The target is a toxin-antitoxin protein from the bacterial candidate phyla.

Target sequence: MLKRFDEWNELKKNLQKYSMPPYFKPREIWWCHLGSNIGFEQDGKGADFARPVLVLNSYNRNIFLAVPLSSKIKPDNFYYKKIKYSNNRYSVIISQIRLLDSKRLIRKITTLDKKQFEEVRNCVKAII

Starting minibinder sequence: MSEFEKILKKEFEKAGLGDVFKELFPTLMKIISDYVDEDKLDPERRERAINILLNIARNYKAQ

A model of the two together, with the target as the first chain:
């Protein structure tokens, strides 16, 4: 599996040095520099190595717990939860929960409604 | 620290992640408070929770 690790490493170095982390809140969905990761771990796409993530909780101004989203819809189960926003459907990939730094955040997409957010939180409680 | 939290600390130390446990201590306690129902931890669920928290910490250190 060919991955752009060196290219991601250069972007990662730039994020570390130059990124000005934005303010963020739980329930927000953001474009995020998820990077190029190992094996079947979720990657970001394109020049920015970007993928939407849902912020589950923030623990200080820098660190947040998140789950990535995919436009490739999967049936709901232990690992996946379907959500909808902006008239489109997505799958939250519960099993790929990660602790990330806010320097990775690019731009806010939306805030997920409270009902769907609680459904995702319950899925996380079930897997942990 | 609760019994689960003490076990988690020992598992982090066994995994060579003792320094990460110290660095992430407030964050880990908050994650446990948010998502781990300690009253419902049978041995299999406890092992799963420990492994997920170790994985979160390993990924944080590596990324």
């Amino acid at each position: 599996m060919l991955k752009r690790f060196d290219e991601w490493n250069e972007l990662k170095k730039n994020l570390q040095k130059y990124s000005m982390p934005p303010y963020f809140k739980p329930r927000e969905i953001w474009w995020c520099h998820l990077g190029s990761n190992i094996g079947f771990e979720q990657d970001g796409k394109g020049a920015d190595f970007a993928r939407p993530v849902l912020v589950l909780n923030s623990y200080n101004r820098n660190i947040f717990l998140a789950v990535p989203l995919s436009s490739k819809i999967k049936p709901d189960n232990f690992y996946y939860k379907k959500i909808k926003y902006s008239n489109n459907r997505y799958s939250v990939i519960i099993s790929q929960i990660r602790l990330l730094d806010s320097k990775r955040l690019i731009r806010k997409i939306t805030t997920l409604d409270k009902k769907q957010f609680e459904e995702v939180r319950n899925c996380v409680k079930a897997i942990i | 620290m609760s019994e689960f939290e003490k076990i988690l600390k020992k598992e982090f130390e066994k995994a060579g992640l003792g320094d990460v446990f110290k660095e992430l201590f407030p964050t880990l306690m908050k994650i446990i408070s948010d998502y781990v129902d300690e009253d419902k931890l049978d041995p299999e669920r406890r092992e799963r929770a420990i492994n997920i928290l170790l994985n979160i910490a390993r990924n944080y250190k590596a990324q």

All structures and binding effects described here come from computation, not from measurement.

Relative to the parent (the best design so far, initially the starting binder), Lys30Glu + Ile56Leu is predicted to bind far worse. Binder Lys30, in helix 2, lies against target Tyr59, and binder Ile56, in helix 3, contacts target Ile97 and Leu99. Glutamate shortens the first side chain and reverses its charge, while leucine moves the branch point of the second. The variant cannot be placed reliably on the target, and either substitution could be responsible.

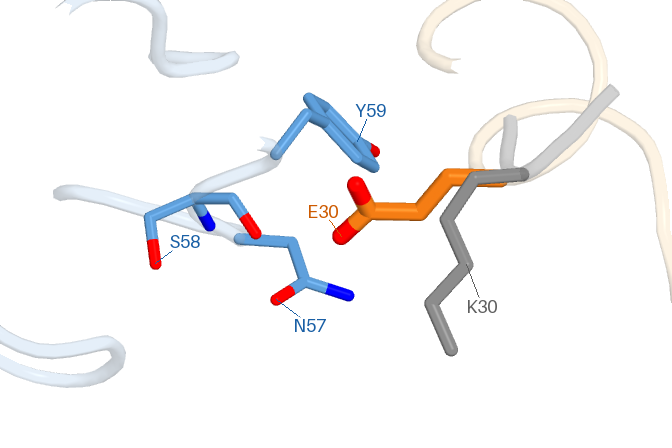
Lys30Glu, overlaid on the parent's pose, is shown near target Asn57, Ser58 and Tyr59, with the old side chain gray, the new one orange and target residues blue. Here and below, any dashes link polar atoms that lie close in one sampled model; the text goes by what most predictions agree on, which may be fewer bonds.

Ile31Pro + Ala49Pro + Ile52Gln, compared with the parent, is predicted to reduce affinity sharply, leaving no credible binding mode. Binder Ile31 normally meets target Tyr59 and Leu65, while binder Ala49 and Ile52 both rest on target Ile128. Proline cannot donate a backbone hydrogen bond and may distort both helices, and glutamine brings a polar amide to a hydrophobic contact.

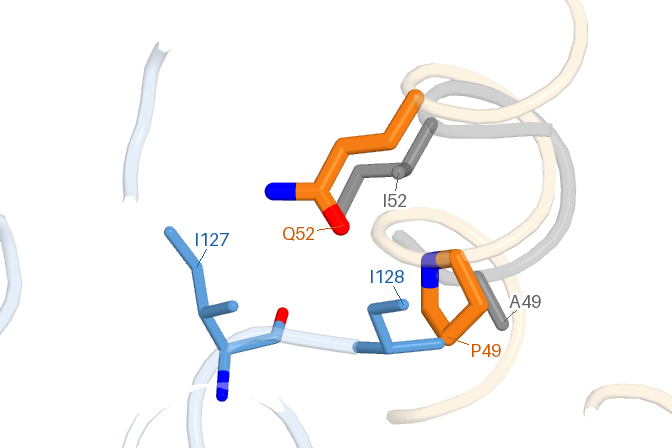
Ile52Gln and Ala49Pro are overlaid on the parent's pose beside target Ile127 and Ile128.

In the presence of Asp34Asn + Tyr35His + Ala49Val, predicted binding appears greatly diminished. In the parent, helix 2 residue Asp34 hydrogen-bonds to target Asn57, and its neighbor Tyr35 covers target Leu65, Val124, Lys125 and Ile128. No dependable complex emerges for the variant. The smaller, more polar histidine may suit this mostly nonpolar patch poorly, although the lost charge at 34 or added bulk at 49 could also contribute.

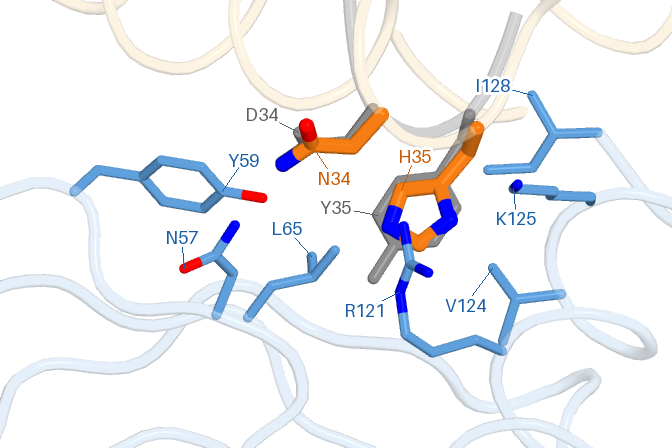
Tyr35His and Asp34Asn are overlaid on the parent's pose near target Asn57, Leu65, Val124 and Ile128.

Relative to the parent, Lys30Met + Ile52Trp is expected to bind much more weakly. Methionine removes the charged tip of the binder side chain beside target Tyr59, and tryptophan puts a large double ring where isoleucine met target Ile128. Crowding by that ring is plausible, but the variant's placement is too uncertain to confirm it.

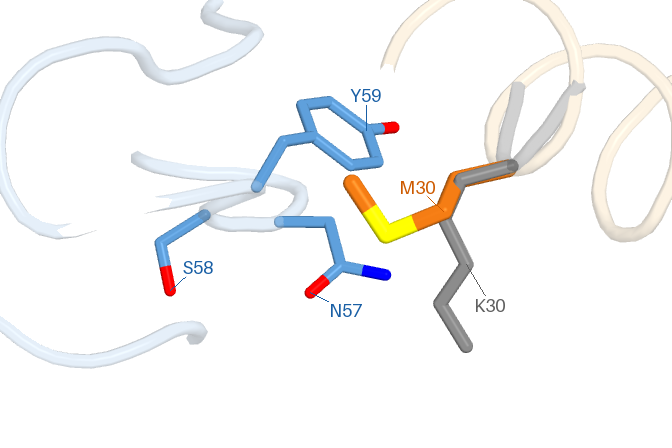
Lys30Met is overlaid on the parent's pose beside target Asn57, Ser58 and Tyr59.

Thr27Glu + Tyr35Ala + Ile56Asn + Asn59Thr is predicted to lower affinity severely, and the complex becomes ill defined. Binder Thr27 and Ile56 both contact target Leu99, so glutamate and asparagine bring a charge and an amide to the same hydrophobic side chain. Alanine also removes the ring that covered target Val124 and Ile128. These changes probably matter more than the one at binder Asn59, which only grazes target Glu41.

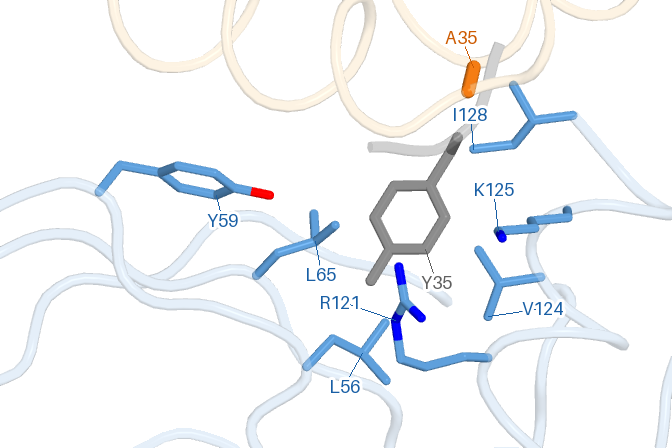
Tyr35Ala is overlaid on the parent's pose near target Leu65, Val124, Lys125 and Ile128.

With Tyr35Asp + Ile52Thr + Lys61Gln, modelled binding appears much diminished, with no settled orientation on the target. Binder Tyr35 and Ile52 share target Ile128, and both replacements are smaller and more polar. Burying aspartate there would probably cost favorable interactions with water while offering little packing in return. Binder Lys61 has no persistent target contact to lose.

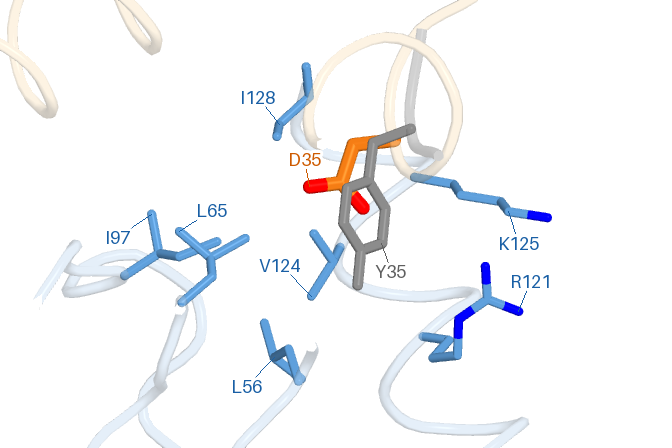
Tyr35Asp is overlaid on the parent's pose near target Leu65, Val124, Lys125 and Ile128.

Relative to the parent, Pro26Ser + Glu47Lys + Ile52Phe is predicted to bind better. Binder Ile52 contacted only target Ile128, whereas Phe52 also reaches target Ile97, suggesting that the flat ring spans more of this hydrophobic surface. Binder Ala49 loses its packing on target Ile128, and binder Arg48 its hydrogen bond to the backbone of target Ile127. Positions 26 and 47 stay clear of the target, but indirect effects, such as a more regular helix 2 without proline, cannot be excluded. This variant becomes the parent.

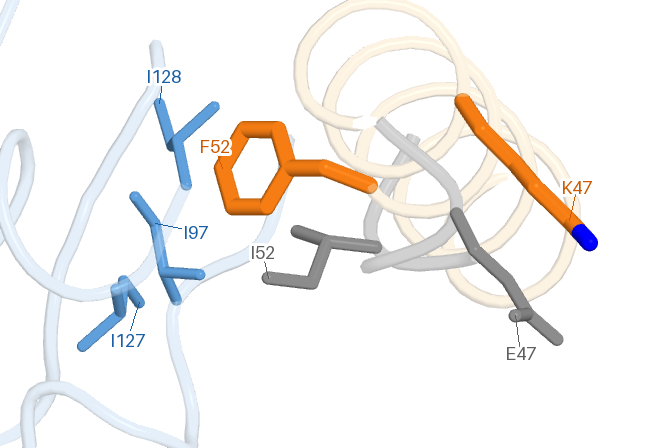
Ile52Phe and Glu47Lys are shown with target Ile97, Ile127 and Ile128.

Thr27Ser + Tyr35Glu + Arg45Gly + Arg48Ile, compared with the new parent, is predicted to reduce affinity greatly. Serine removes a methyl group near target Tyr59 and Leu99, and glutamate places a charge against target Val124 and Ile128. Glycine cannot reproduce the hydrogen bond from the binder's Arg45 side chain to the backbone of target Ile128, a residue that binder Arg48 only brushes. Without a reliable model of the complex, these possible costs cannot be separated.

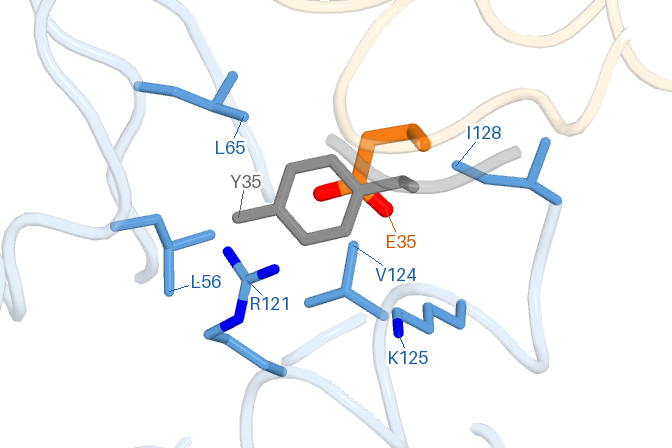
Tyr35Glu is overlaid on the parent's pose near target Arg121, Val124, Lys125 and Ile128.

In the presence of Leu24Phe + Phe52Met, computed binding appears strongly diminished, and the binder's position is uncertain. Binder Leu24 sits at the edge of target Ile63 and Leu99, where a ring may fit poorly. Flexible methionine may also be a poor substitute for Phe52 against target Ile97 and Ile128. Preserving hydrophobicity at both positions is evidently not enough.

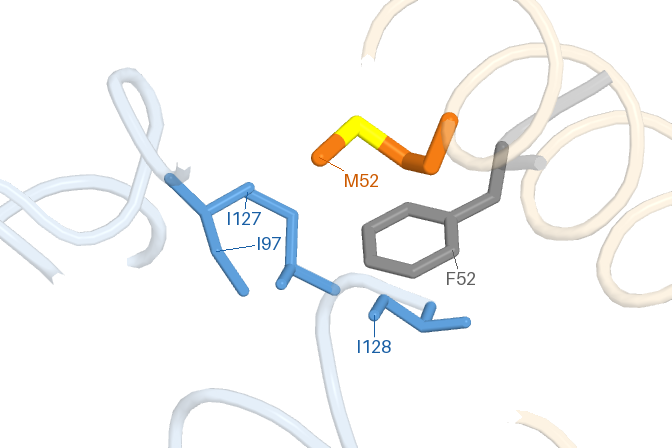
Phe52Met is shown with target Ile97, Ile127 and Ile128.

Relative to the parent, Ile56Val + Tyr60Phe is expected to bind far worse. These helix 3 residues both contact target Leu99, with Ile56 also meeting target Ile97 and Tyr60 meeting target Ile63. The variant lacks only one carbon and one hydroxyl group, yet yields no convincing complex. The parent's contacts do not readily explain so large an effect.

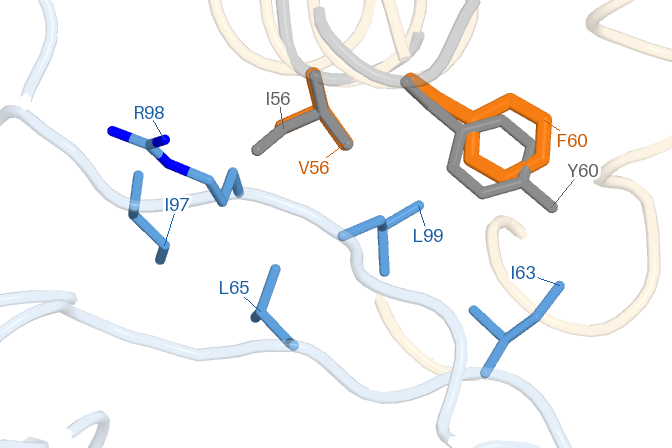
Ile56Val and Tyr60Phe are overlaid on the parent's pose near target Ile63, Ile97 and Leu99.

Leu24Ala + Asn59Phe is predicted to weaken affinity drastically, with no trustworthy bound arrangement. Binder Leu24 makes only glancing contact with target Ile63 and Leu99, and binder Asn59 makes no lasting contact, so the interface offers little explanation. Shortening the leucine might instead disturb packing within the binder.

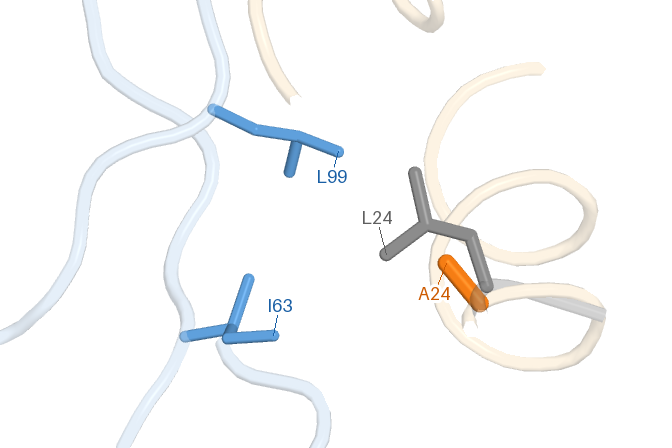
Leu24Ala is overlaid on the parent's pose beside target Ile63 and Leu99.

With Lys30Ala + Ile31Asn + Asp34Ala + Arg48Tyr, predicted binding appears greatly reduced, and the docking geometry is unresolved. Three substitutions alter one face of helix 2, where Lys30 meets target Tyr59, Ile31 meets target Leu65 and Asp34 hydrogen-bonds to target Asn57. The alanines remove reach and side-chain hydrogen bonding, while asparagine makes a hydrophobic contact polar. Together these probably outweigh the change at binder Arg48, on the fringe of target Ile128.

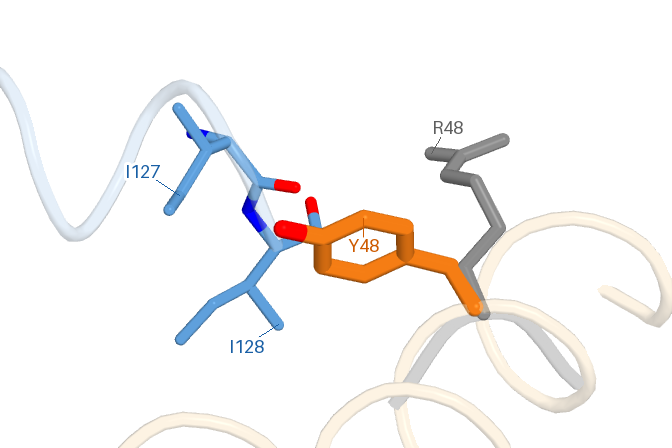
Arg48Tyr is overlaid on the parent's pose beside target Ile127 and Ile128.

Relative to the parent, Ser26Ala + Tyr35Arg + Phe52Val is predicted to bind much worse, with no well-supported placement. Binder position 26 lies outside the interface, but both aromatic rings on target Ile128 are removed. Arginine brings a positive charge toward target Lys125 and its hydrophobic neighbors, and valine is probably too short to bridge target Ile97 and Ile128.

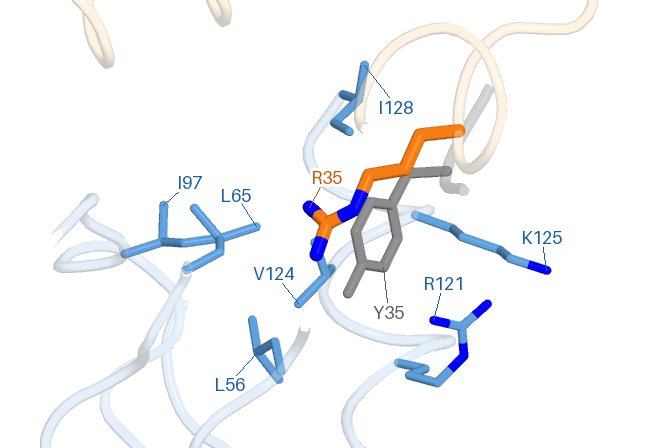
Tyr35Arg is overlaid on the parent's pose near target Arg121, Val124, Lys125 and Ile128.

Tyr35Leu + Glu38Val, compared with the parent, is predicted to enhance affinity. Binder Leu35 retains the contacts with target Val124, Lys125 and Ile128, suggesting that this patch needs nonpolar bulk rather than tyrosine specifically. Binder Asp34 gains a salt bridge to target Arg121, although binder Ile56 and Tyr60 lose touch with target Ile97 and Ile63, respectively. Position 38, in a binder loop, has no stable target contact before or after, but may contribute indirectly. Both substitutions are carried forward.

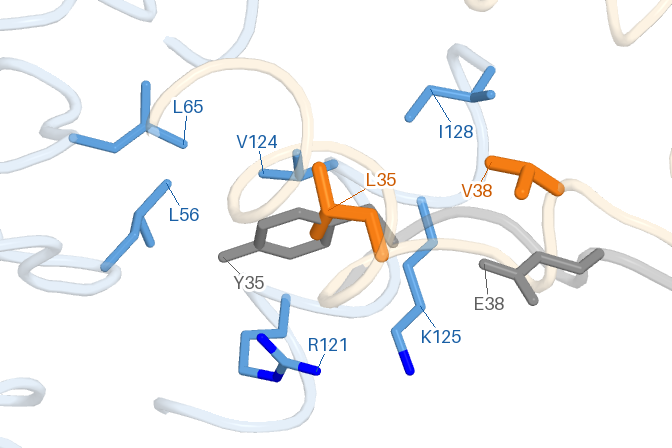
Tyr35Leu and Glu38Val are shown with target Leu65, Arg121, Val124, Lys125 and Ile128.

In the presence of Thr27Val + Lys30Phe, modelled binding appears severely diminished. Both binder positions contact target Tyr59, and Thr27 also meets target Leu99. Valine is close to threonine in shape, whereas phenylalanine replaces a flexible, polar-tipped chain with a rigid ring. The change at 30 therefore seems the likelier cause, though the variant gives no reliable complex in which to check this.

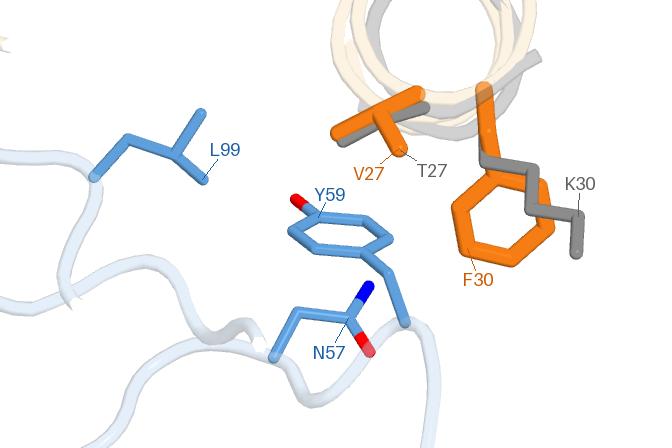
Lys30Phe and Thr27Val are shown with target Asn57, Tyr59 and Leu99.

Relative to the parent, Phe21Ser + Lys30Gln is expected to bind about the same. Binder Gln30 lies against target Tyr59 as lysine did, so a positive charge appears unnecessary there. Loop position 21 of the binder remains away from the target, and binder Tyr60 regains contact with target Ile63. The parent is retained.

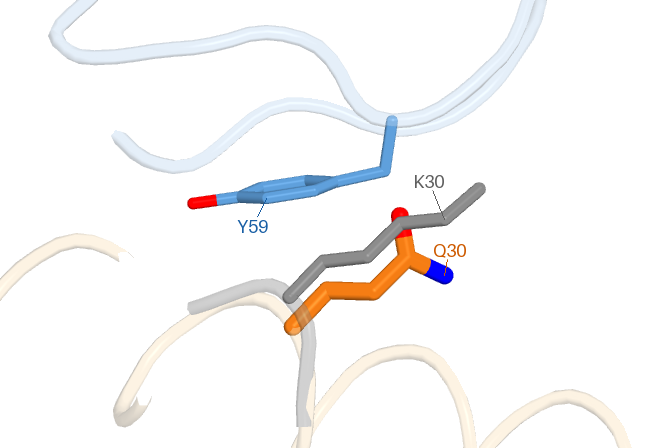
Lys30Gln is shown beside target Tyr59.

Ala49Ile + Phe52Trp + Gln63Glu is predicted to reduce affinity substantially. In the current parent, binder Phe52 reaches target Ile97, Val124, Ile127 and Ile128, but Trp52 keeps only Ile97 and Ile128. Binder Glu63 loses glutamine's hydrogen bond to the backbone of target Leu99, plausibly because a carboxylate cannot act as a donor, and merely skims target Lys12, Asn37, Arg98 and Arg104. Binder position 49 remains marginal.

Elsewhere, binder Ile31, Ile32 and Leu35 lose contact with target Leu65, Ile128 and Val124, respectively. Binder Lys30 gains a hydrogen bond to the backbone of target Tyr59, and binder Tyr60 picks up target Ile63 and Leu100. This pattern suggests that bulkier side chains shift the binder away from the hydrophobic patch.

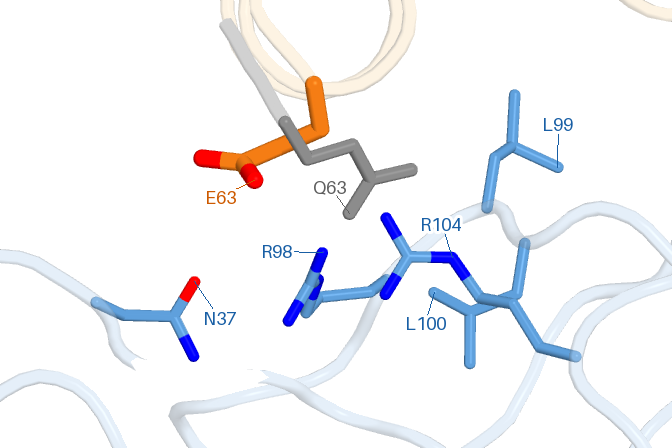
Gln63Glu is shown with target Asn37, Arg98, Leu99, Leu100 and Arg104.

With Phe21Pro + Thr27Ile + Ile31Val + Leu35Phe, predicted binding appears enhanced. Binder Ile27 adds target Ile63 to the existing contacts with Tyr59 and Leu99, while the smaller Val31 still meets target Tyr59 and Leu65. Binder Phe35 keeps target Val124, Lys125 and Ile128 and extends to Leu65 and Arg121. Binder Arg45 gains a hydrogen bond to the backbone of target Lys125, binder Tyr60 recovers target Ile63, and position 21 stays outside the interface. Broader nonpolar coverage by helix 2 is a plausible explanation, though no single substitution can be credited. All four pass into the parent.

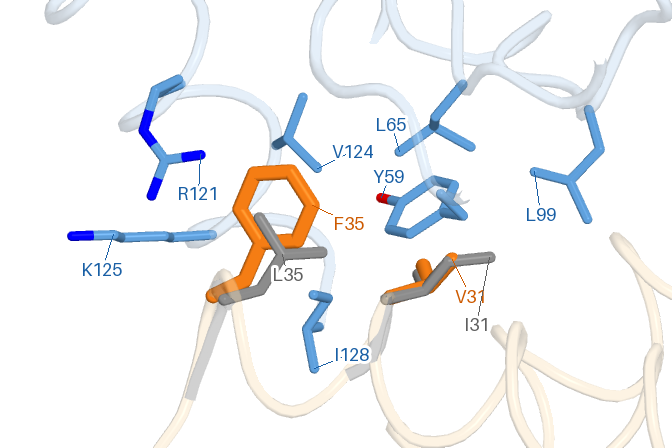
Leu35Phe and Ile31Val are shown with target Tyr59, Leu65, Arg121, Val124, Lys125 and Ile128.

Relative to the parent, Asp34Glu + Phe52Leu is predicted to bind about equally well. Binder Asp34 hydrogen-bonds to target Asn57 and has a backbone-mediated hydrogen bond with target Arg121. The longer Glu34 packs against Asn57, hydrogen-bonds to both Asn57 and target Tyr59, and forms a salt bridge with Arg121. Binder Leu52, however, retains only target Ile128, giving up Ile97, Val124 and Ile127. Binder Arg45, Ile56 and Gln63 gain packing on target Ile128, Ile97 and Arg104, respectively, while Arg45 loses its bond to target Lys125. The gains and losses may cancel, and the parent is retained.

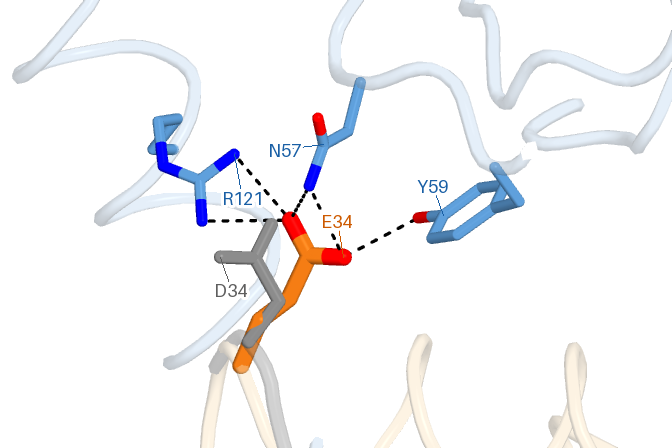
Asp34Glu is shown with target Asn57, Tyr59 and Arg121.

The best design overall comes from the eighteenth step. It differs from the start by Phe21Pro + Pro26Ser + Thr27Ile + Ile31Val + Tyr35Phe + Glu38Val + Glu47Lys + Ile52Phe and is predicted to bind far better, with a confidently modelled interface.

Final binder sequence: MSEFEKILKKEFEKAGLGDVPKELFSILMKVISDFVDVDKLDPERRKRAINFLLNIARNYKAQ

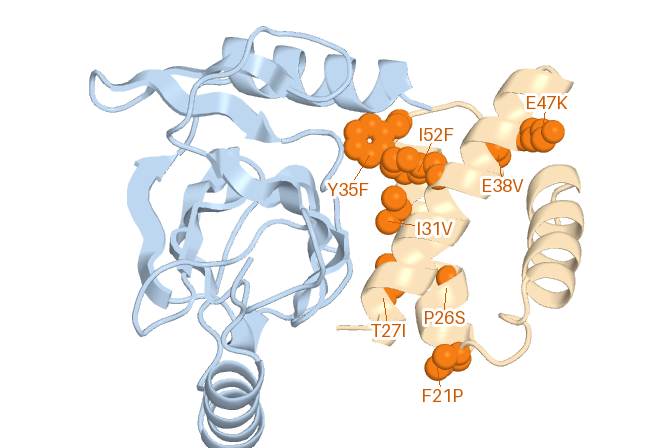
The final complex is shown with the target pale blue, the binder pale orange and side chains that differ from the start as orange spheres.

For this target, the predictions favor close-fitting nonpolar side chains on binder helices 2 and 3. Binder positions 35 and 52 cover the patch around target Val124 and Ile128, supported by Ile32, Val36 and Arg48. Phenylalanine gives the widest coverage at both. Leucine also serves at 35, and is tolerated at 52 alongside Glu34. Binder Ile27, Val31, Ile56 and Tyr60 cover the adjoining surface formed by target Tyr59, Ile63, Leu65 and Leu99.

Around this core, the predictions favor lysine or glutamine at binder position 30 beside target Tyr59, and an acidic residue at 34 near target Asn57 and Arg121. They also favor keeping binder Arg45 and Gln63, which hydrogen-bond to the target backbone.

Variants with charged, small or strongly polar residues at binder position 35 all fare poorly in the predictions. So do those with tryptophan, methionine, valine or a polar residue at 52, a hydrophobic residue or glutamate at 30, proline at 31 or 49, or any tested replacement of Leu24, Ala49 or Ile56. Because every step combines substitutions, these cautions apply most firmly to the combinations tested.